# A nanobody against a UPF0033 domain, mutation by mutation

Our starting design was a nanobody docked against the helices and a neighbouring loop of a UPF0033 domain-containing protein.

Target: MSDFKVAPDGLEVAAVLDAKGLSCPMPLLRTKKEIGKLKSGEILQVDGTDPGSRNDIPGWCERAGHEYLGEKEESGYISFFIKKG

Starting nanobody: EVQLVESGGGLVQPGGSLRLSCAASGVISGNYAMGWFRQAPGKGREFVATHTRLFGRDRTNYADSVKGRFTISRDNAGNSVYLQMNSLRAEDTAVYYCLFIGVKVSDYEEDPQYWGQGTQVTVSS

In silico complex, binder last:
């Protein structure tokens, strides 16, 4: 079963990165840059249209020591939520 | 350090085909993306296609404008990627640049990016 993690409602995000229209690996590279600006515990929202990010972002979070909170499907894009470790 | 050399460009009729090659010098390992961007006269660089290897997974990605017509592939034994371009159109006319990105796990490390010098593709009757 290949279900994707759904993010909780009501998250307070510190920043929103617009990565819509970008293809792998660009959403991940932008995510790394933006999360580097945040403090531990802050949440980054990444909005993207690249389906590969549904695997890349959680995979990177696990290896980099960030908490992947999940995604939310929107109209024409997906929002990804990452808590900085 | 990686150096990239593109080849295979040229003049072709609409509906024709070309195959671009990008040879990388140096060691390519770990997590990376390698692929193609293009630049038409008076425009910025536009994404075309990538092959990525991230966390043990290989994927290909295409711009909507080239899906079904272009195929990116990789040399199993070497450090090369190829772009097979079929059903070429006048709007595909551009300089095609190879790009390599080394993807680091640590967000404290730079993700090095290298560009080739480009190869001209001209699609004209």
């Amino acid at each position: 079963m290949s279900d994707f993690k759904v993010a909780p409602d009501g998250l307070e995000v510190a920043a929103v990165l617009d990565a819509k229209g970008l293809s792998c690996p660009m959403p991940l590279l932008r995510t790394k840059k933006e999360i580097g600006k945040l403090k531990s515990g802050e949440i980054l929202q990444v909005d993207g249209t690249d389906p590969g990010s549904r695997n890349d972002i959680p995979g990177w979070c696990e290896r980099a020591g960030h908490e992947y909170l999940g995604e939310k499907e929107e109209s024409g894009y997906i929002s990804f939520f990452i808590k900085k470790g | 350090e990686v150096q990239l050399v593109e080849s295979g460009g040229g003049l072709v009729q609409p509906g024709g085909s070309l195959r671009l090659s990008c040879a990388a010098s140096g060691v390519i390992s770990g997590n990376y993306a390698m692929g193609w961007f293009r630049q038409a006269p008076g425009k910025g660089r536009e994404f075309v296609a990538t092959h990525t290897r991230l966390f043990g997974r290989d994927r290909t990605n295409y711009a909507d404008s080239v899906k079904g017509r272009f195929t990116i592939s990789r040399d199993n034994a070497g450090n090369s990627v190829y772009l097979q371009m079929n059903s070429l159109r006048a709007e595909d006319t551009a300089v095609y640049y190879c790009l390599f990105i080394g993807v680091k796990v640590s967000d404290y490390e730079e993700d090095p990016q290298y560009w080739g010098q480009g190869t001209q593709v001209t699609v004209s009757s």

Numbering runs sequentially along each chain, without an antibody scheme. All structures and binding effects here came from computation rather than experiment.

The nanobody's A33, F47, T50 and T52 met the target's S23–P25 loop. CDR2 reached the target's helices around L28, D56 and W60, while CDR3 lay across its L29, K32, R63 and A64. Each mutant was built on, and compared with, the best design so far, which we'll call the reference.

## 1. F55->G

F55->G was expected to weaken the complex. In CDR2, the phenyl ring had rested against the target's L28, W60 and R63. Glycine left nothing to cover that patch, and no reliable pose emerged.

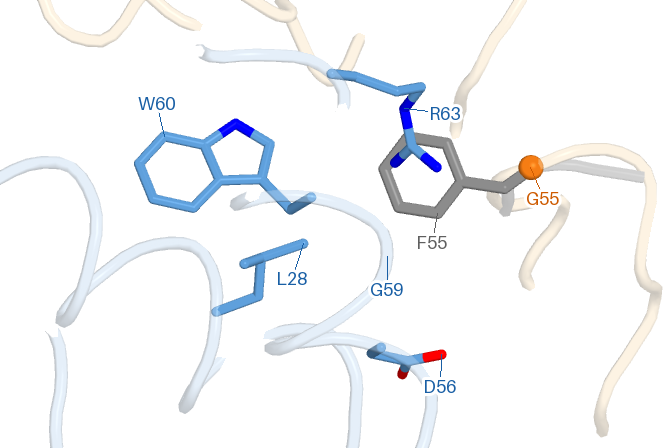
F55->G near target L28, W60 and R63, with the old side chain gray, the new one orange and target residues blue. These views use one predicted model apiece and draw its polar contacts as dashes; the text counts only contacts that most of the models share.

## 2. T52->W + R59->H + V105->K

In this binder, T52->W + R59->H + V105->K sharply reduced predicted binding. T52 had touched target C24, R59 had formed a salt bridge with target D56, and V105 had lain against target R63 and A64. The mutant found no convincing pose. Crowding, a lost charge pair or lysine facing arginine could each have contributed.

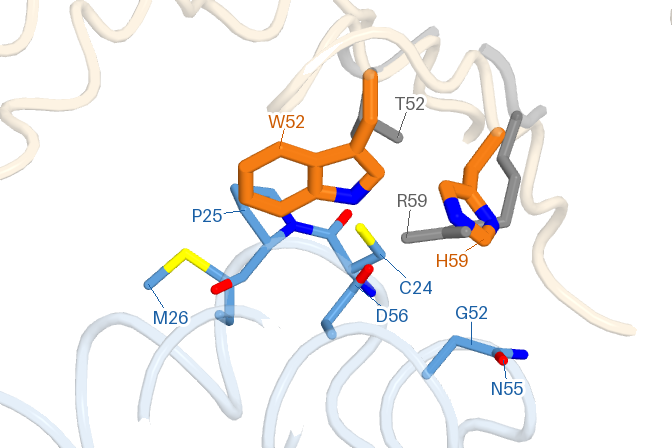
T52->W + R59->H laid onto the earlier pose, near target C24, G52 and D56.

## 3. F55->W

After F55->W, the binder showed a predicted gain in affinity and became the reference. Tryptophan kept the contacts with target L28, W60 and R63, extended to G59 and D56, and hydrogen-bonded to the D56 backbone. A broader ring carrying an NH donor seemed to suit this helix face. Elsewhere, binder D107 lost a hydrogen bond to target H66 and gained contact with K32.

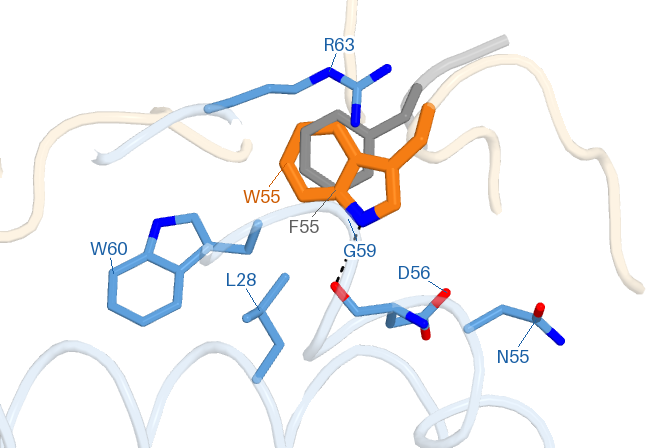
F55->W among target L28, D56, G59, W60 and R63.

## 4. W55->L + K104->Q + V105->W

With W55->L + K104->Q + V105->W, the binder was expected to bind less avidly. Leucine gave up the ring and its hydrogen bond, while CDR3 changed at residues whose backbones had bonded to target K32 and W60. Without a dependable pose, we couldn't separate these effects.

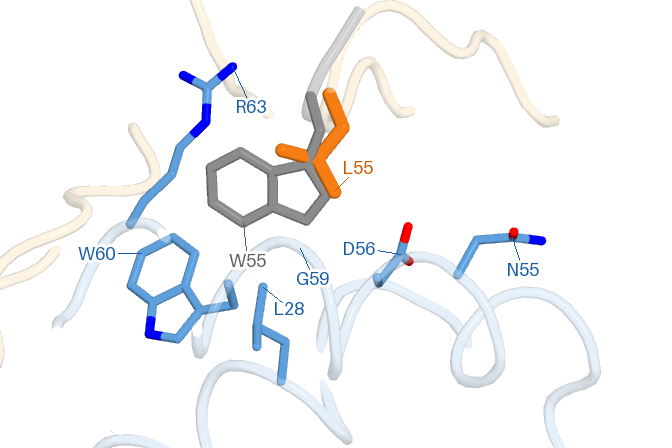
W55->L near target L28, D56 and W60.

## 5. D111->I

Relative to the reference, D111->I made a far poorer binder in the model. This CDR3 aspartate had touched target L29 and paired with K32. Isoleucine put a branched hydrocarbon beside that positive charge, a plausible mismatch, and the pose became uncertain.

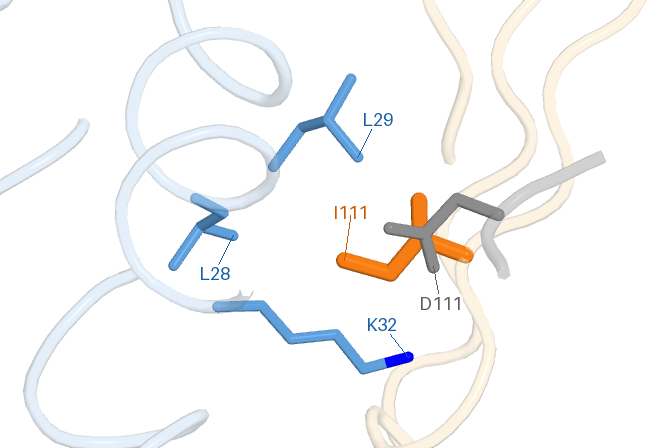
D111->I near target L29 and K32.

## 6. W55->Q + R57->T

W55->Q + R57->T probably impaired binding severely, with no credible pose predicted. Glutamine could donate a hydrogen bond but lacked tryptophan's broad face. R57's contact with target N55 was also at stake, so neither mutation took sole blame.

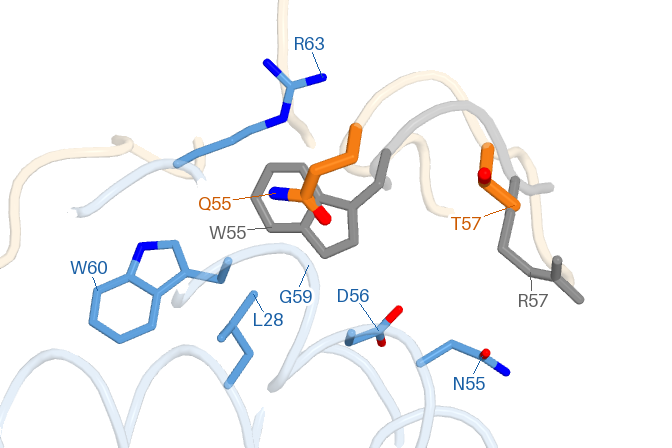
W55->Q + R57->T near target N55, D56 and W60.

## 7. L54->R + D111->F

L54->R + D111->F was expected to weaken the complex greatly. L54 had leaned on target D56, where arginine might have found a charge partner, but no trustworthy pose appeared. As in mutant 5, a bulky hydrophobe had replaced the partner of target K32, which may have been enough.

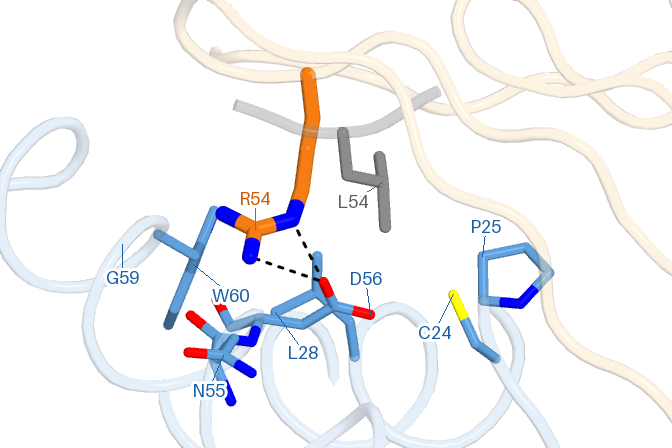
L54->R near target L28, D56 and W60.

## 8. L54->F + I101->L + V105->A

Here, L54->F + I101->L + V105->A reduced predicted binding. These swaps added bulk beside target D56, reshaped a side chain that began against target L29, and trimmed the one against R63 and A64. All stayed hydrophobic, yet the pose was unresolved, suggesting that shape mattered too.

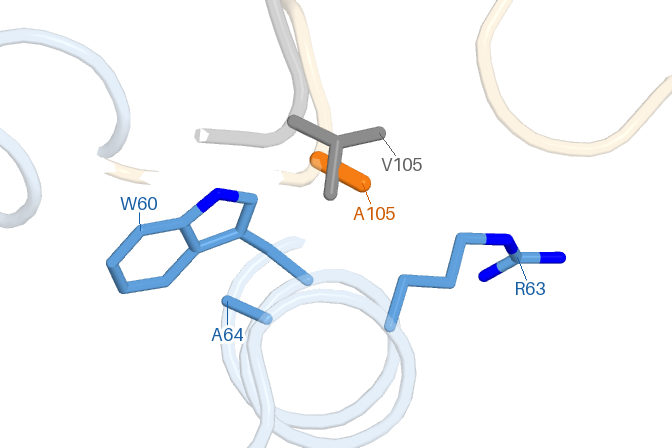
V105->A near target W60, R63 and A64.

## 9. R57->N + S106->R

After R57->N + S106->R, predicted affinity was about level with the reference, which stayed in place. Asparagine gave up the contact with target N55, and arginine, like serine before it, only grazed target K32. Binder D107 slipped off target W60. Neither mutated position appeared to bear much load.

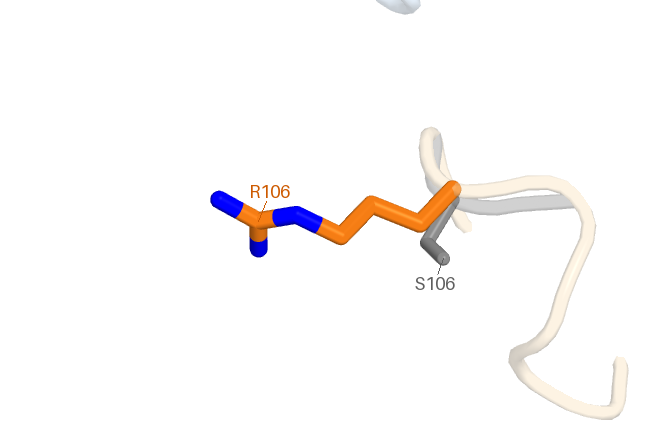
S106->R, with no target residue close enough to be drawn.

## 10. L54->V + I101->N + D111->S

With L54->V + I101->N + D111->S, the binder was predicted to bind far less avidly. The mutations shortened the side chain at target D56, made a hydrophobic CDR3 position polar, and removed the charge facing target K32. No firm pose remained to show which mattered most.

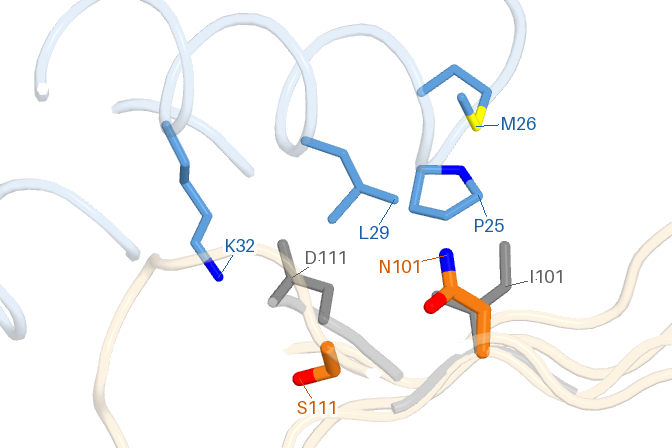
I101->N + D111->S laid onto the earlier pose, near target P25, L29 and K32.

## 11. R59->P

Relative to the reference, R59->P made a poorer predicted binder. The arginine had touched target G52 and, in this reference, paired with D50; proline merely brushed C24. Binder R57 picked up a salt bridge to target D56, but W55 lost its hydrogen bond and its contact with target G59. Both the missing charge and a disturbed CDR2 could explain the loss.

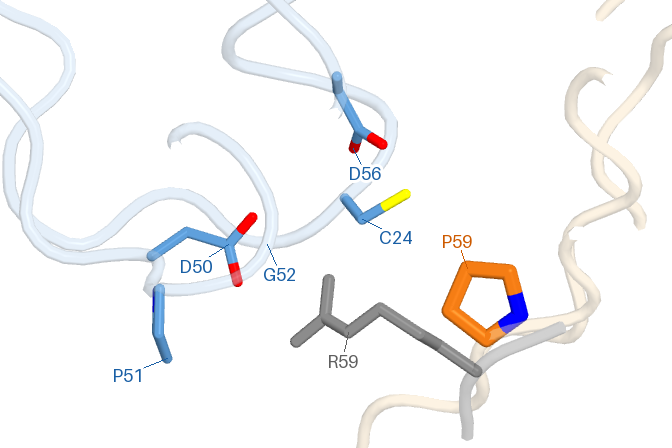
R59->P near target C24, D50, G52 and D56.

## 12. S106->L + D111->S

S106->L + D111->S probably made little difference to predicted binding and was not kept. Serine lost the salt bridge and hardly reached target L29 or K32, but L106 and binder E109 gained backbone hydrogen bonds with K32. Binder D107 traded its packing for a hydrogen bond to target H66. The salt bridge thus looked dispensable here, perhaps because CDR3 found other holds.

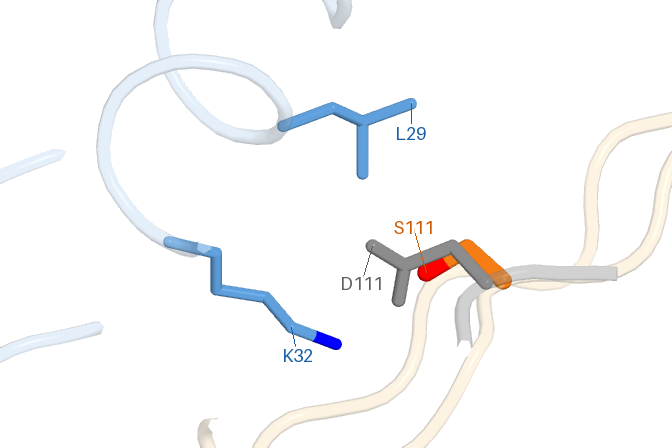
D111->S near target L29 and K32.

## 13. W55->L

W55->L, now alone, was expected to weaken the complex. Leucine still touched target G59 and R63 but lost L28, D56, W60 and the hydrogen bond. New contacts from binder T52 and N61 to the target's S23–P25 loop apparently fell short of replacing the ring.

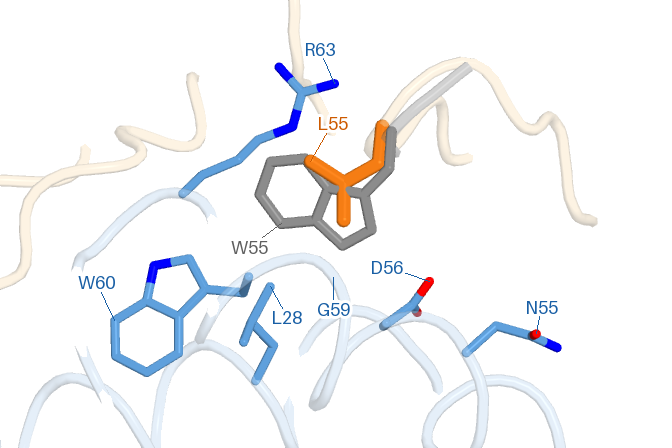
W55->L among target L28, D56, G59, W60 and R63.

## 14. D111->L

In this binder, D111->L cut predicted binding drastically and left no settled pose. Leucine, like isoleucine, couldn't pair with target K32. Since serine had been tolerated alongside L106, hydrophobic bulk may have mattered beyond the lost charge.

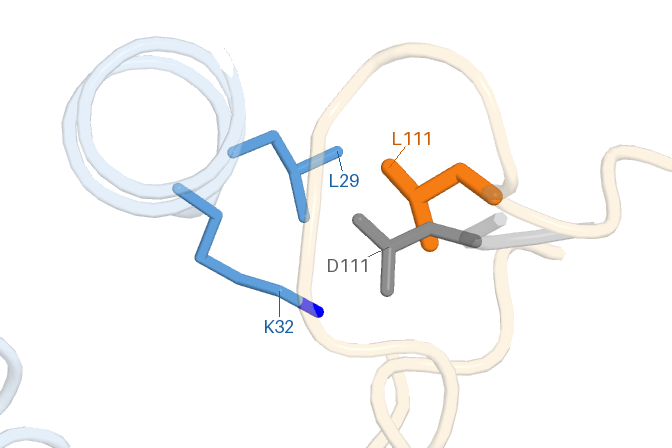
D111->L laid onto the earlier pose, near target L29 and K32.

## 15. S106->D + D111->F

After S106->D + D111->F, the model showed a large loss in affinity and no clear pose. An acid at 106, which had only skimmed target K32, did not make up for replacing K32's partner with a ring. That fitted the other large hydrophobes at 111.

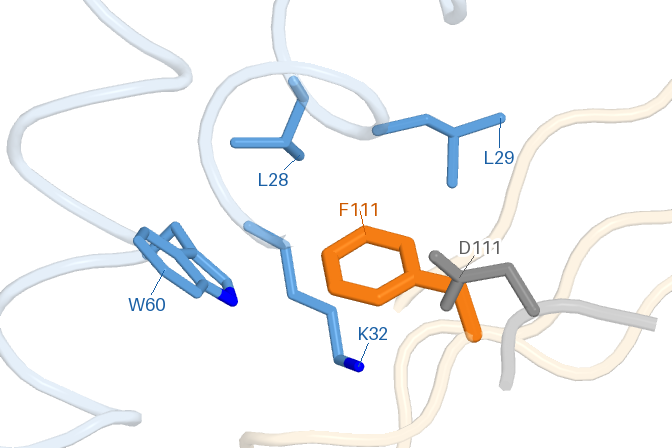
D111->F near target L28, L29, K32 and W60.

## 16. A33->S + T52->V + R57->Q

With A33->S + T52->V + R57->Q, the binder was predicted to bind more avidly, and it became the reference. S33 in CDR1 stayed on target P25, V52 stayed on C24, and Q57 let go of N55. In CDR3, V103 gained target P25, while S106 and D107 gained hydrogen bonds to target K32 and H66. Swapping threonine's hydroxyl for a methyl may have suited the cysteine, but no mutant isolated that change.

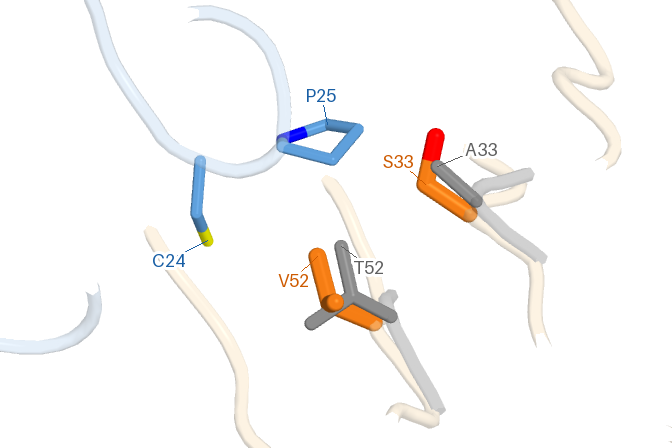
T52->V + A33->S beside target C24 and P25.

## 17. V105->I + D107->I

Relative to the reference, V105->I + D107->I made a better predicted binder, and both mutations were kept. I105 preserved the backbone hydrogen bond to target W60 and the packing on R63 and A64. I107 still met target K32 and W60 but lost I35 and H66, and binder S106 lost its bond to K32. The contacts alone didn't explain the gain; isoleucine may simply have cost less to bury beside tryptophan than aspartate did.

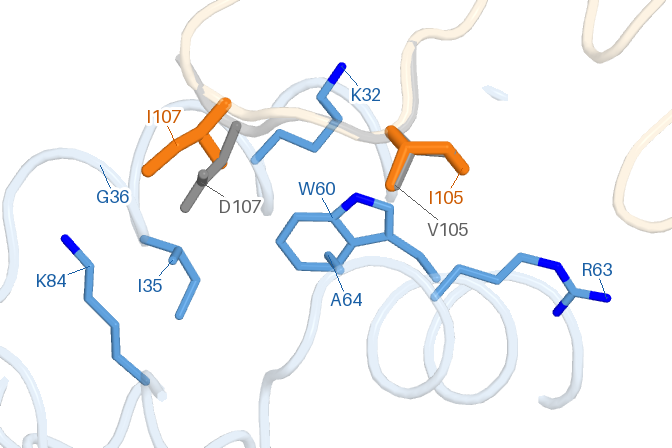
D107->I + V105->I near target K32, W60, R63 and A64.

## 18. S33->P

S33->P probably impaired binding badly, and the model gave no secure pose. Alanine and serine had both fitted against target P25. Proline removes a backbone NH and restricts the chain, so it may have distorted the end of CDR1.

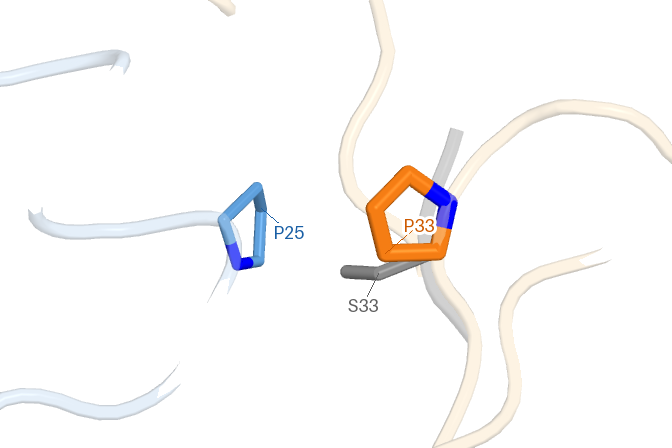
S33->P laid onto the earlier pose, beside target P25.

## 19. K104->Y

K104->Y was expected to weaken the complex. Tyrosine kept the same backbone hydrogen bond to target K32, so the contacts offered no explanation.

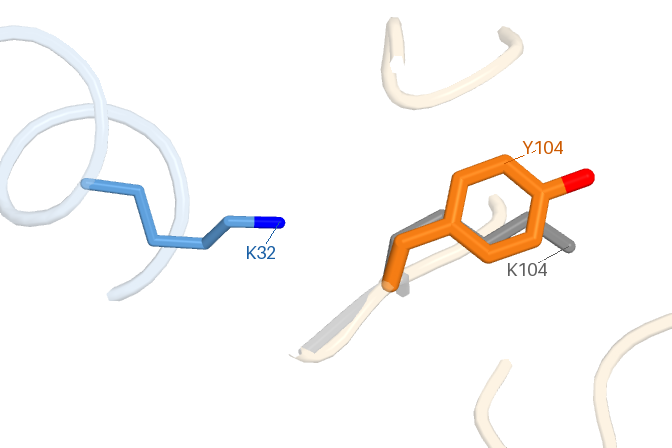
K104->Y near target K32.

## What this target wants

The best design overall was mutant 17, carrying A33->S + T52->V + F55->W + R57->Q + V105->I + D107->I. Its predicted binding was far better than the starting design's, with moderate confidence in the interface.

Final nanobody: EVQLVESGGGLVQPGGSLRLSCAASGVISGNYSMGWFRQAPGKGREFVATHVRLWGQDRTNYADSVKGRFTISRDNAGNSVYLQMNSLRAEDTAVYYCLFIGVKISIYEEDPQYWGQGTQVTVSS

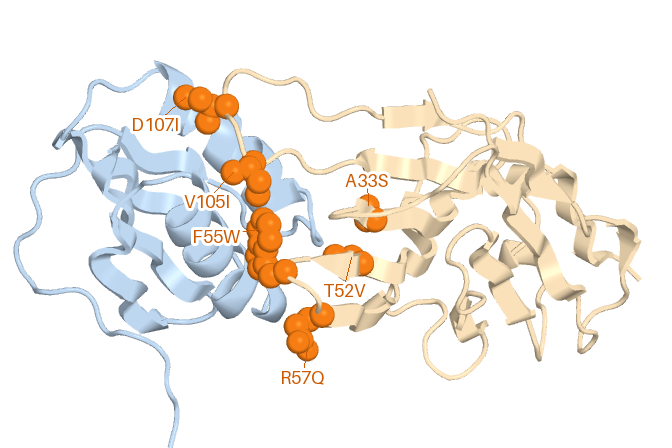
The final complex, target pale blue and binder pale orange, with side chains changed from the start as orange spheres.

The predictions favored tryptophan at binder position 55, spanning target L28, W60 and R63 and bonding to the D56 backbone. They favored keeping R59 near the target's D50 and D56, and D111 opposite its K32, although serine passed at 111 alongside L106. Compact side chains at 33 and 52 suited the target's C24 and P25, and isoleucines at 105 and 107, tested only together, suited the surface around its W60. Positions 57 and 106 looked more forgiving.

The predictions argued against smaller side chains at 55, large hydrophobes at 111, proline at 33 or 59, and tyrosine at 104.